Biochemist: What are the two sequences?

Structural biologist: The target is a helix-turn-helix protein from Pseudobutyrivibrio, possibly just one domain of it: MGNKNEHIFQVMKEKGITQKQLSKMTGISESTISDWKTKGKVPGIDKIMLVSKAIGVSPNELLRGESEPLDVNEIIRMLEGLDLKDKKYLLAYLKGVLKDIDR

The starting design is a 73-residue minibinder with four helices: SEEMEALFRRARRRYRRIEREAGGNDALMDAVLGREAEQSLEGRMMYAEFPLRRLARVEPGAYRRVRAYLLAQ

Predicted structure:
Amino acid sequence: MGNKNEHIFQVMKEKGITQKQLSKMTGISESTISDWKTKGKVPGIDKIMLVSKAIGVSPNELLRGESEPLDVNEIIRMLEGLDLKDKKYLLAYLKGVLKDIDR
Amino acid sequence: SEEMEALFRRARRRYRRIEREAGGNDALMDAVLGREAEQSLEGRMMYAEFPLRRLARVEPGAYRRVRAYLLAQ
Repeated sequence: MGNKNEHIFQVMKEKGITQKQLSKMTGISESTISDWKTKGKVPGIDKIMLVSKAIGVSPNELLRGESEPLDVNEIIRMLEGLDLKDKKYLLAYLKGVLKDIDR
Repeated sequence: SEEMEALFRRARRRYRRIEREAGGNDALMDAVLGREAEQSLEGRMMYAEFPLRRLARVEPGAYRRVRAYLLAQ
């Protein structure tokens, strides 16, 4: 339930890296970094790569902690966790993806 | 419906953009799409699409099992 950017700042705290230091290391302004924490602004994918390289942590670890890419069971769990309308939409979408793959 | 079709087109466009930006980095792809999935059905569509395409490429047997499951629904 926390700020979706909490993991970035937790990793920084664990590594002893201040927002000012991160700014110097990445070239990202301190105000931009501060907005991630105080306003919950979503970092762009290029910013995530810069931060990941600067502090030596994979993007997945940085954003979500240690986790594996989705597998078969995770796809099934997503379907089972949706209401009927959303499930029908996701199924229709994925069937379209299957057709594209099988082409 | 037109609403569903528009949603699908938007999801596909965004998925392709994110895929280009990730530049073949699977960990980055998973991280970004996992974040999107927390925010919307569109995000969940993109996040489920990624492992499906990956399985088709690297684990065809697993892909065929998922394909069979999805088509049976």

Biochemist: Where do they meet?

Structural biologist: Binder helices 1, 3 and 4 lie against a largely hydrophobic surface toward the target's C-terminus, including M78, Y89, Y93, L94, V97, L98 and I101. Helix 2 reaches a second patch around the target's I45, M49 and L63. All structures and effects here come from computation, not experiment. Each round compares an edit with the parent, the best design so far.

Biochemist: What does L71W do in helix 4?

Structural biologist: Predicted affinity is about the same, so the parent stays. The leucine rests on the target's L98, and tryptophan keeps that contact while reaching K95 and K99. Lysine side chains are flexible, which may be why leaning on them adds little.

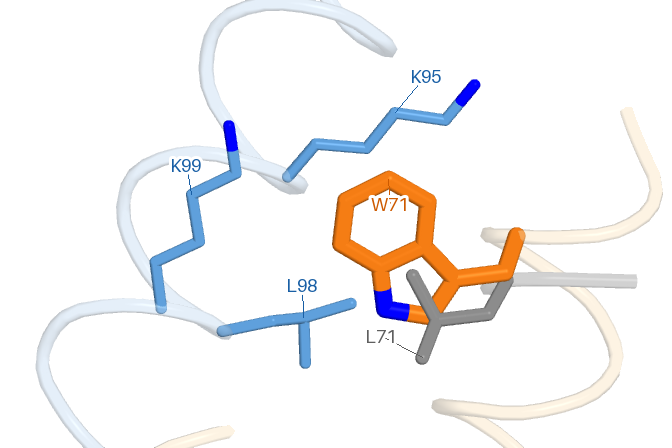
L71W beside target K95, L98 and K99, with the old side chain gray, the new one orange and target residues blue. Throughout, dashed lines are the polar contacts of just the one model drawn; the description keeps to bonds found in a majority of the models.

Biochemist: And D30L, in helix 2?

Structural biologist: Computed binding holds level, and the edit is dropped. The aspartate forms a salt bridge with the target's R64 and lies against P69. Leucine gives up both and only grazes target E68 and L70, so that bridge seems dispensable, perhaps because water competes for it.

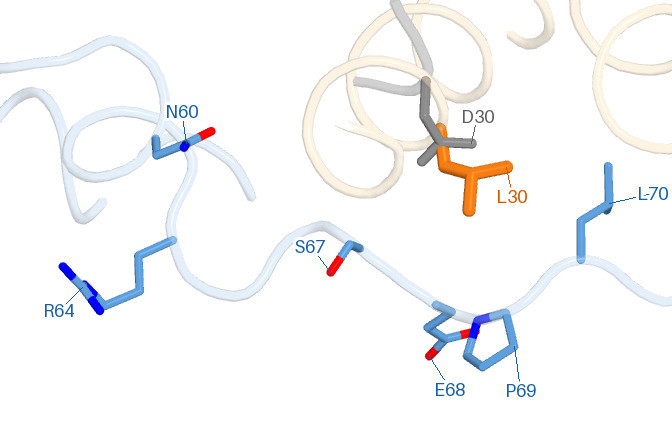
D30L with target N60, R64, S67, E68, P69 and L70.

Biochemist: How does Y47M fare in helix 3?

Structural biologist: It is neither a better nor a poorer predicted binder, and tyrosine stays. Methionine cannot make the tyrosine's hydrogen bond to target R64, but still sits against target L70 and M78. Another polar link to R64 thus appears optional.

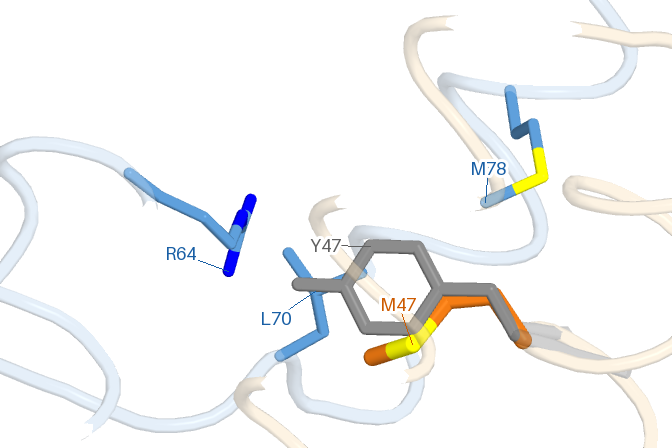
Y47M with target R64, L70 and M78.

Biochemist: What about adding a side chain to helix 2 with G34I?

Structural biologist: There is no clear predicted gain or loss, so it is not kept. Glycine hardly reaches the target's R64, whereas isoleucine settles against it. Covering part of a charged side chain probably offers less than filling a hydrophobic pocket would.

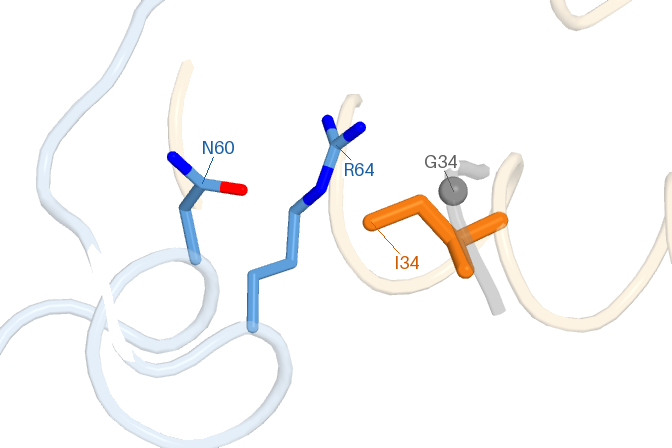
G34I near target N60 and R64.

Biochemist: Does E21Q, in helix 1, change anything?

Structural biologist: Predicted affinity barely moves, and the parent stands. Glutamate and glutamine both lie against the target's I45. They have the same short hydrocarbon stem, which plausibly makes the contact whether or not the tip is charged.

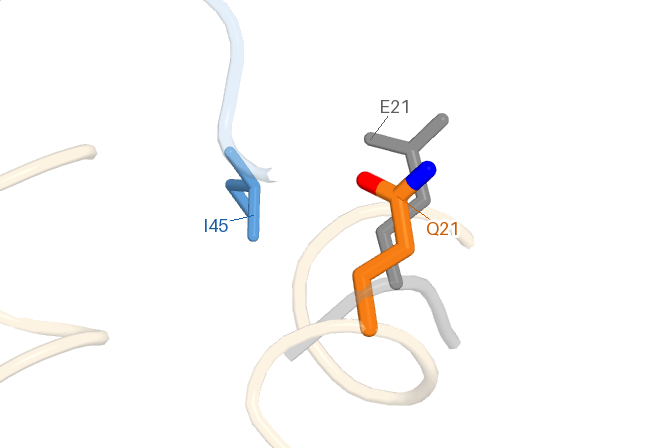
E21Q beside target I45.

Biochemist: What happens with L28A in helix 2?

Structural biologist: The complex is predicted to be about as stable as before, and leucine is retained. It nestles against target I45, M49 and P59, while alanine only brushes the last two. Losing that much packing for no evident cost suggests this patch bears little of the load.

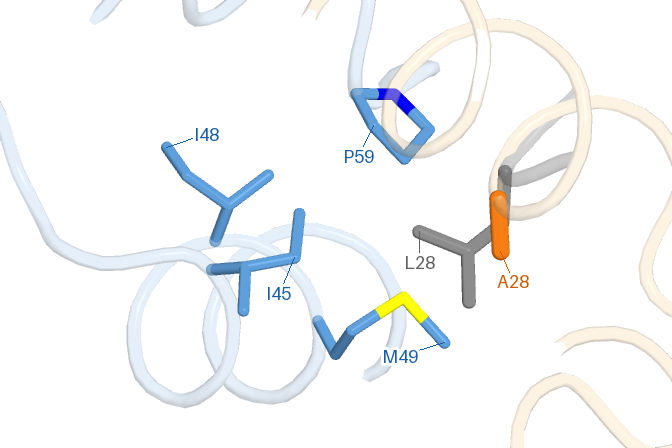
L28A with target I45, I48, M49 and P59.

Biochemist: And its neighbor, with A27F?

Structural biologist: Computed binding is much the same, so the edit is set aside. Alanine scarcely meets the target's N60, while phenylalanine spreads over target K4, L63, R64 and G65. The surroundings shift too: binder N25 gains a hydrogen bond to target N60, and binder L28 trades target I45 and M49 for L63. The new contacts may simply offset the old ones.

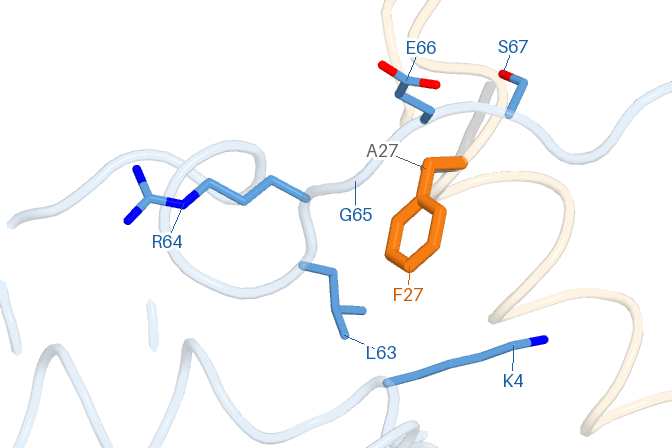
A27F, with the old binder overlaid on the new pose, near target K4, L63, R64, G65, E66 and S67.

Biochemist: What comes of F50Y in helix 3?

Structural biologist: Predicted affinity is essentially unchanged, and the parent carries on. The phenylalanine has no consistent contact with the target, and tyrosine just skims the target's L70. The added hydroxyl finds no hydrogen-bonding partner across the interface.

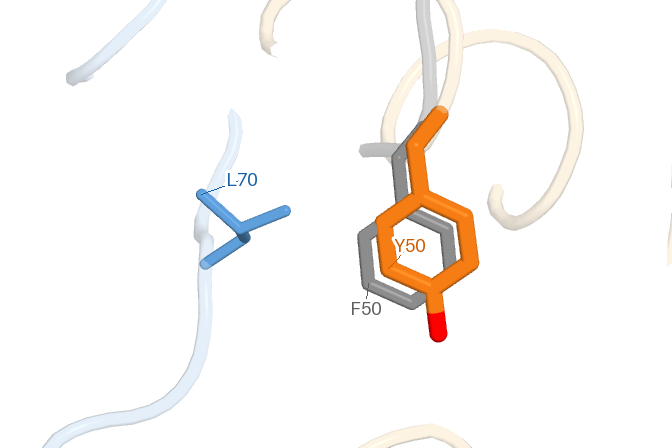
F50Y near target L70.

Biochemist: How about A11W in helix 1?

Structural biologist: That is predicted to destabilize the complex, so alanine stays. Both side chains touch the target's Y93, but with tryptophan present, binder L7 loses target Y89. Binder Y69 picks up target L79, evidently without making up the difference. My inference is that alanine lets helix 1 sit close to the two tyrosines, and a bulky ring disturbs that fit.

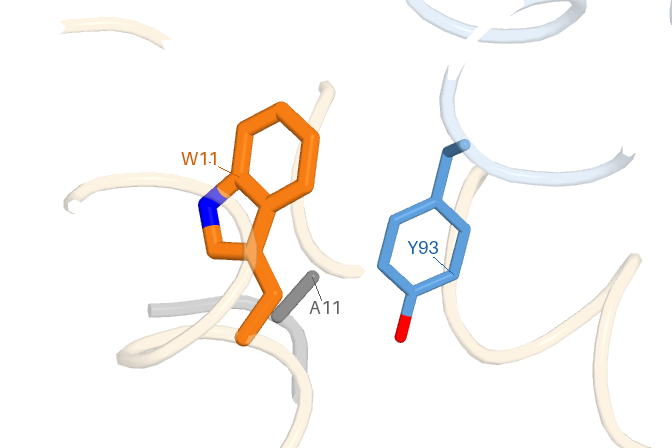
A11W beside target Y93.

Biochemist: And F8M, a turn earlier in that helix?

Structural biologist: It makes a comparable predicted binder and is not adopted. Phenylalanine spans the target's Y89, A92 and Y93. Methionine keeps A92 and Y93 but lets go of Y89, as does binder M45. A flexible hydrophobic chain apparently serves here about as well as a ring.

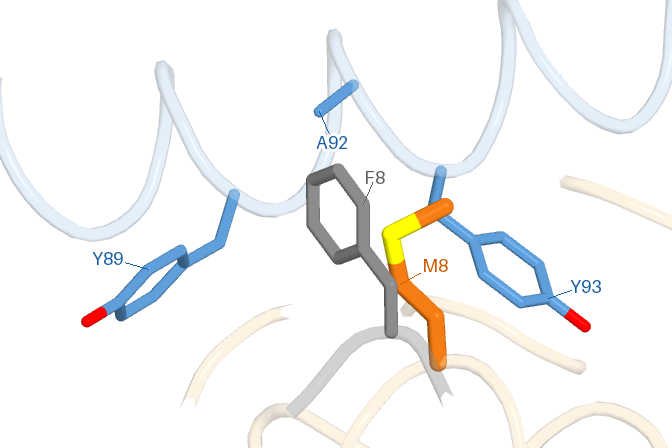
F8M with target Y89, A92 and Y93.

Biochemist: What does A22Y do, further along helix 1?

Structural biologist: Computed binding goes neither up nor down appreciably, and the parent remains. Alanine is only just within reach of target I45, while tyrosine covers I45, M49 and P59. However, binder E21 loses target I45, and binder L28 loses both I45 and M49. The ring seems to take over surface its neighbors already covered.

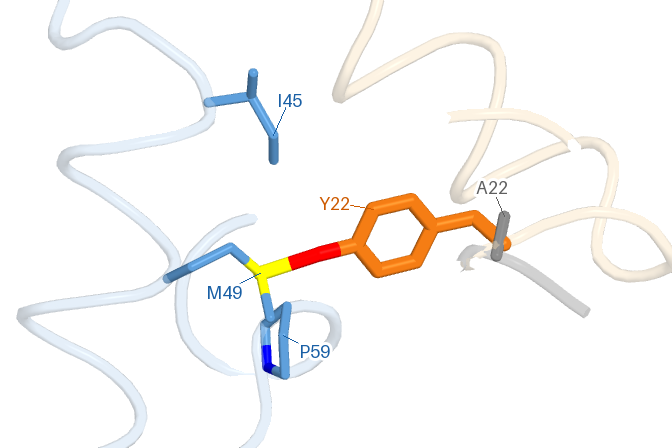
A22Y, with the old binder overlaid on the new pose, near target I45, M49 and P59.

Biochemist: What about P51K in helix 3?

Structural biologist: Predicted affinity increases, and this design becomes the parent. Proline sits against the target's L70 and I75. Lysine lies along target L70 and M78 and forms a salt bridge with E74, while binder R44 gains a hydrogen bond to the backbone of target M78. Lysine plausibly suits the spot because its stem covers hydrophobic surface and its tip reaches an acid. Removing proline from within a helix may also help, and this edit cannot separate the two effects.

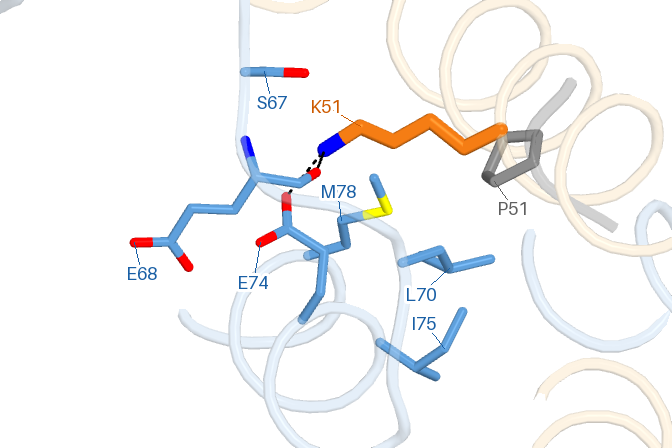
P51K with target S67, E68, L70, E74, I75 and M78.

Biochemist: On that parent, how does L71A do?

Structural biologist: There is no real change in predicted affinity, so leucine stays. Alanine loses the contact with target L98 and makes no other lasting one. Since tryptophan is also neutral here, the position looks peripheral, perhaps because binder Y63 and L70 also cover that target leucine.

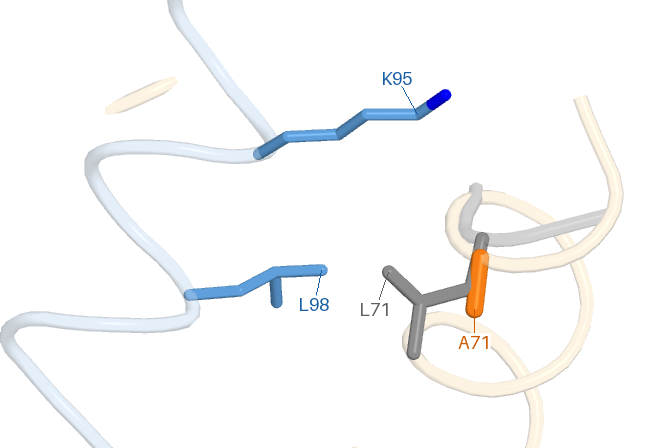
L71A near target K95 and L98.

Biochemist: And R44I in helix 3?

Structural biologist: This is a predicted gain, and it joins P51K in the new parent. Arginine hydrogen-bonds to the backbone of target M78 and touches L82 and L90. Isoleucine gives those up and packs against M78 itself. Nearby, binder K51 and L52 both gain target I75, and L52 also gains target L94, although a few contacts around target L70 to V72 disappear. A compact hydrophobic side chain probably lets helix 3 seat better on this nonpolar surface than a long, charged one does.

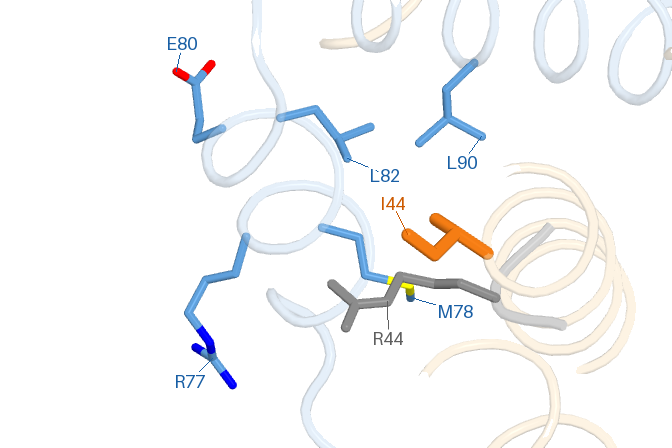
R44I with target R77, M78, E80, L82 and L90.

Biochemist: What does R12Q do in helix 1?

Structural biologist: Computed binding stays about where it is, and the edit is not carried forward. Glutamine lies against the target's Y93 as arginine does. The contact does not seem to need a positive charge.

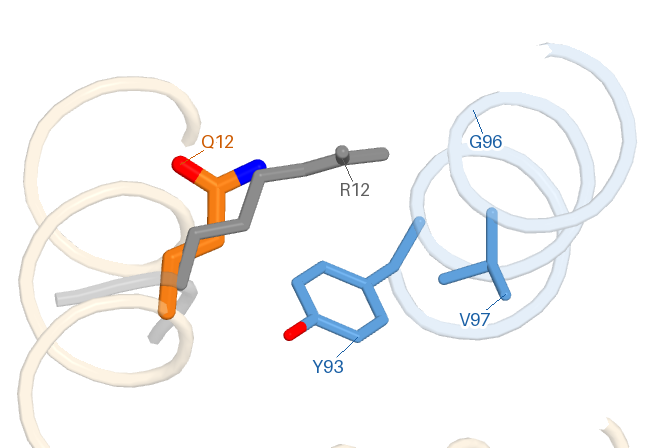
R12Q with target Y93, G96 and V97.

Biochemist: And putting a charge into helix 2 with V32E?

Structural biologist: The result is an equivalent predicted binder, so valine stays. Both residues touch the target's I45. Glutamate can presumably offer its stem while keeping its charge in water, which would fit a partly exposed position.

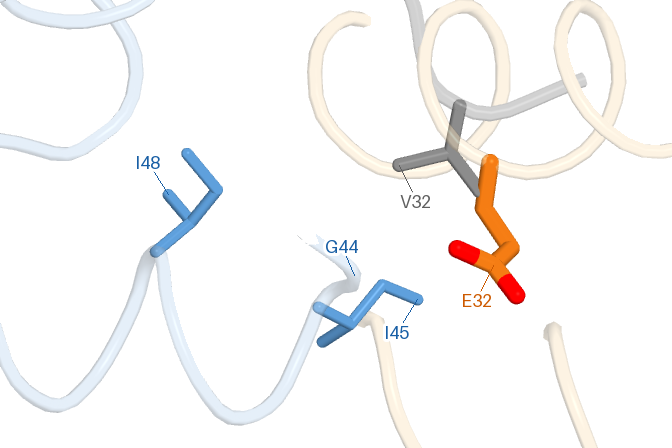
V32E with target G44, I45 and I48.

Biochemist: How does A48K fare in helix 3?

Structural biologist: Predicted affinity decreases, and the parent keeps its alanine, which sits against target M78 and L94. Lysine preserves those contacts and adds a salt bridge to target E74, but binder K51 and L52 both lose target I75, and binder R54 loses target L70. New hydrogen bonds to target S67 do not rescue it. The long chain likely crowds a close-fitting spot, and E74 already has a partner in the parent's K51.

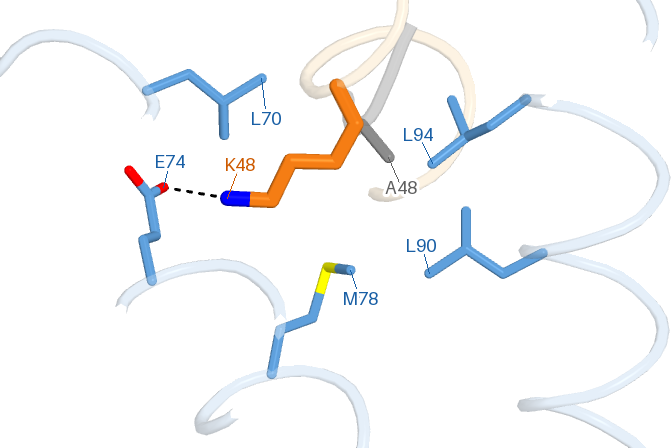
A48K with target L70, E74, M78, L90 and L94.

Biochemist: What does L28A do on the current parent?

Structural biologist: Once more there is no clear predicted gain or loss, and leucine stays. Here it touches target I45, I48 and M49, whereas alanine has no stable contact at all. The same result on two parents strengthens the inference that this packing contributes little.

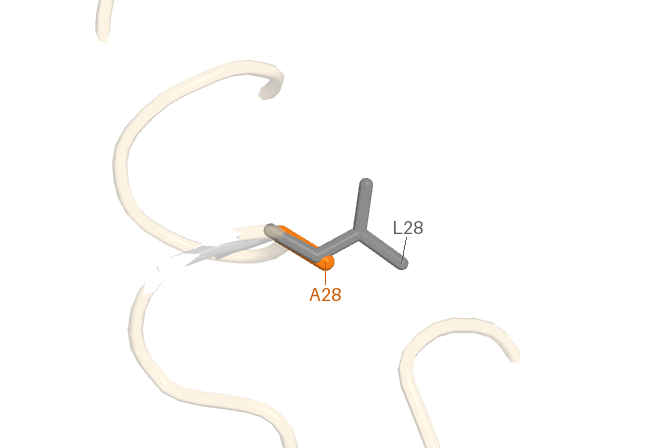
L28A, with the old binder overlaid on the new pose and no target residue close enough to be drawn.

Biochemist: And R67G in helix 4?

Structural biologist: Computed binding is roughly unchanged, and the edit is left out. Arginine forms a salt bridge with the target's D102 and rests on L98. Glycine loses the bridge and hardly touches L98, while binder V58 picks up target L70. A bridge so near the target's C-terminus may be worth little, but the contacts do not explain why the lost packing is also tolerated.

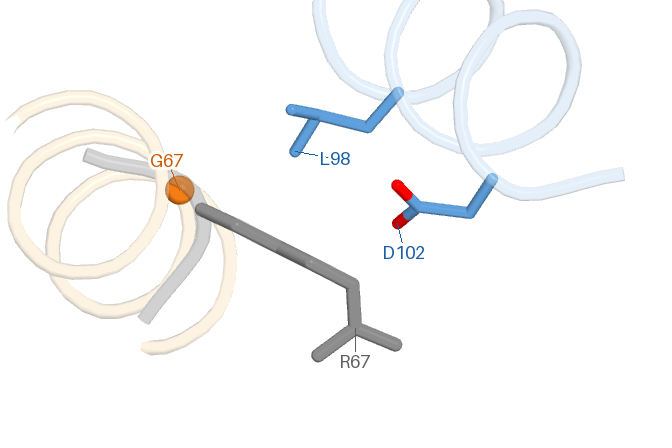
R67G with target L98 and D102.

Biochemist: Which design comes out best overall?

Structural biologist: The one carrying R44I + P51K, a far better predicted binder than the start, with a confidently modelled interface: SEEMEALFRRARRRYRRIEREAGGNDALMDAVLGREAEQSLEGIMMYAEFKLRRLARVEPGAYRRVRAYLLAQ

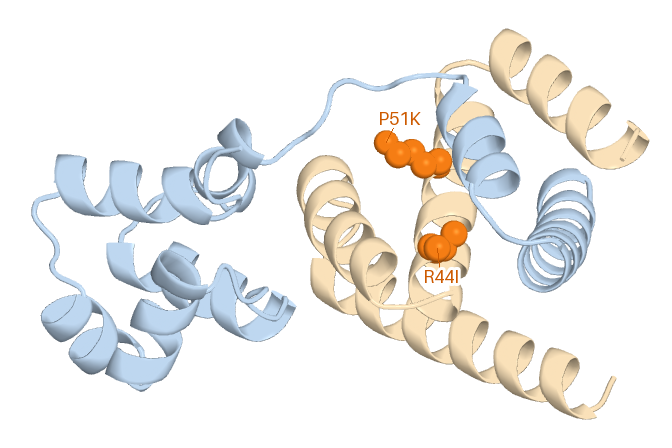
The whole final complex, with the target pale blue, the binder pale orange and side chains that differ from the start as orange spheres.

Biochemist: So what does this target want from a binder?

Structural biologist: The predictions favor a close fit of helix 3 against the target's I75, M78 and L94. That means a compact hydrophobic residue such as isoleucine at binder position 44, a small one at 48, and lysine at 51, within reach of target E74. On helix 1, they favor keeping position 11 small against target Y93, with a hydrophobic side chain at 8.

Binder M45, E49, L52, R53, Y63 and L70 extend the modelled interface along the target's last helix, mostly through packing, with polar links from E49, R53 and Y63. None is edited here, so their individual worth is untested.

Extra bulk around the target's I45 and R64 patches brings no predicted benefit, and the salt bridges from binder positions 30 and 67 each appear expendable. The things to avoid are a bulky ring at 11 and a long, charged chain at 48, where even a new salt bridge comes with a predicted loss.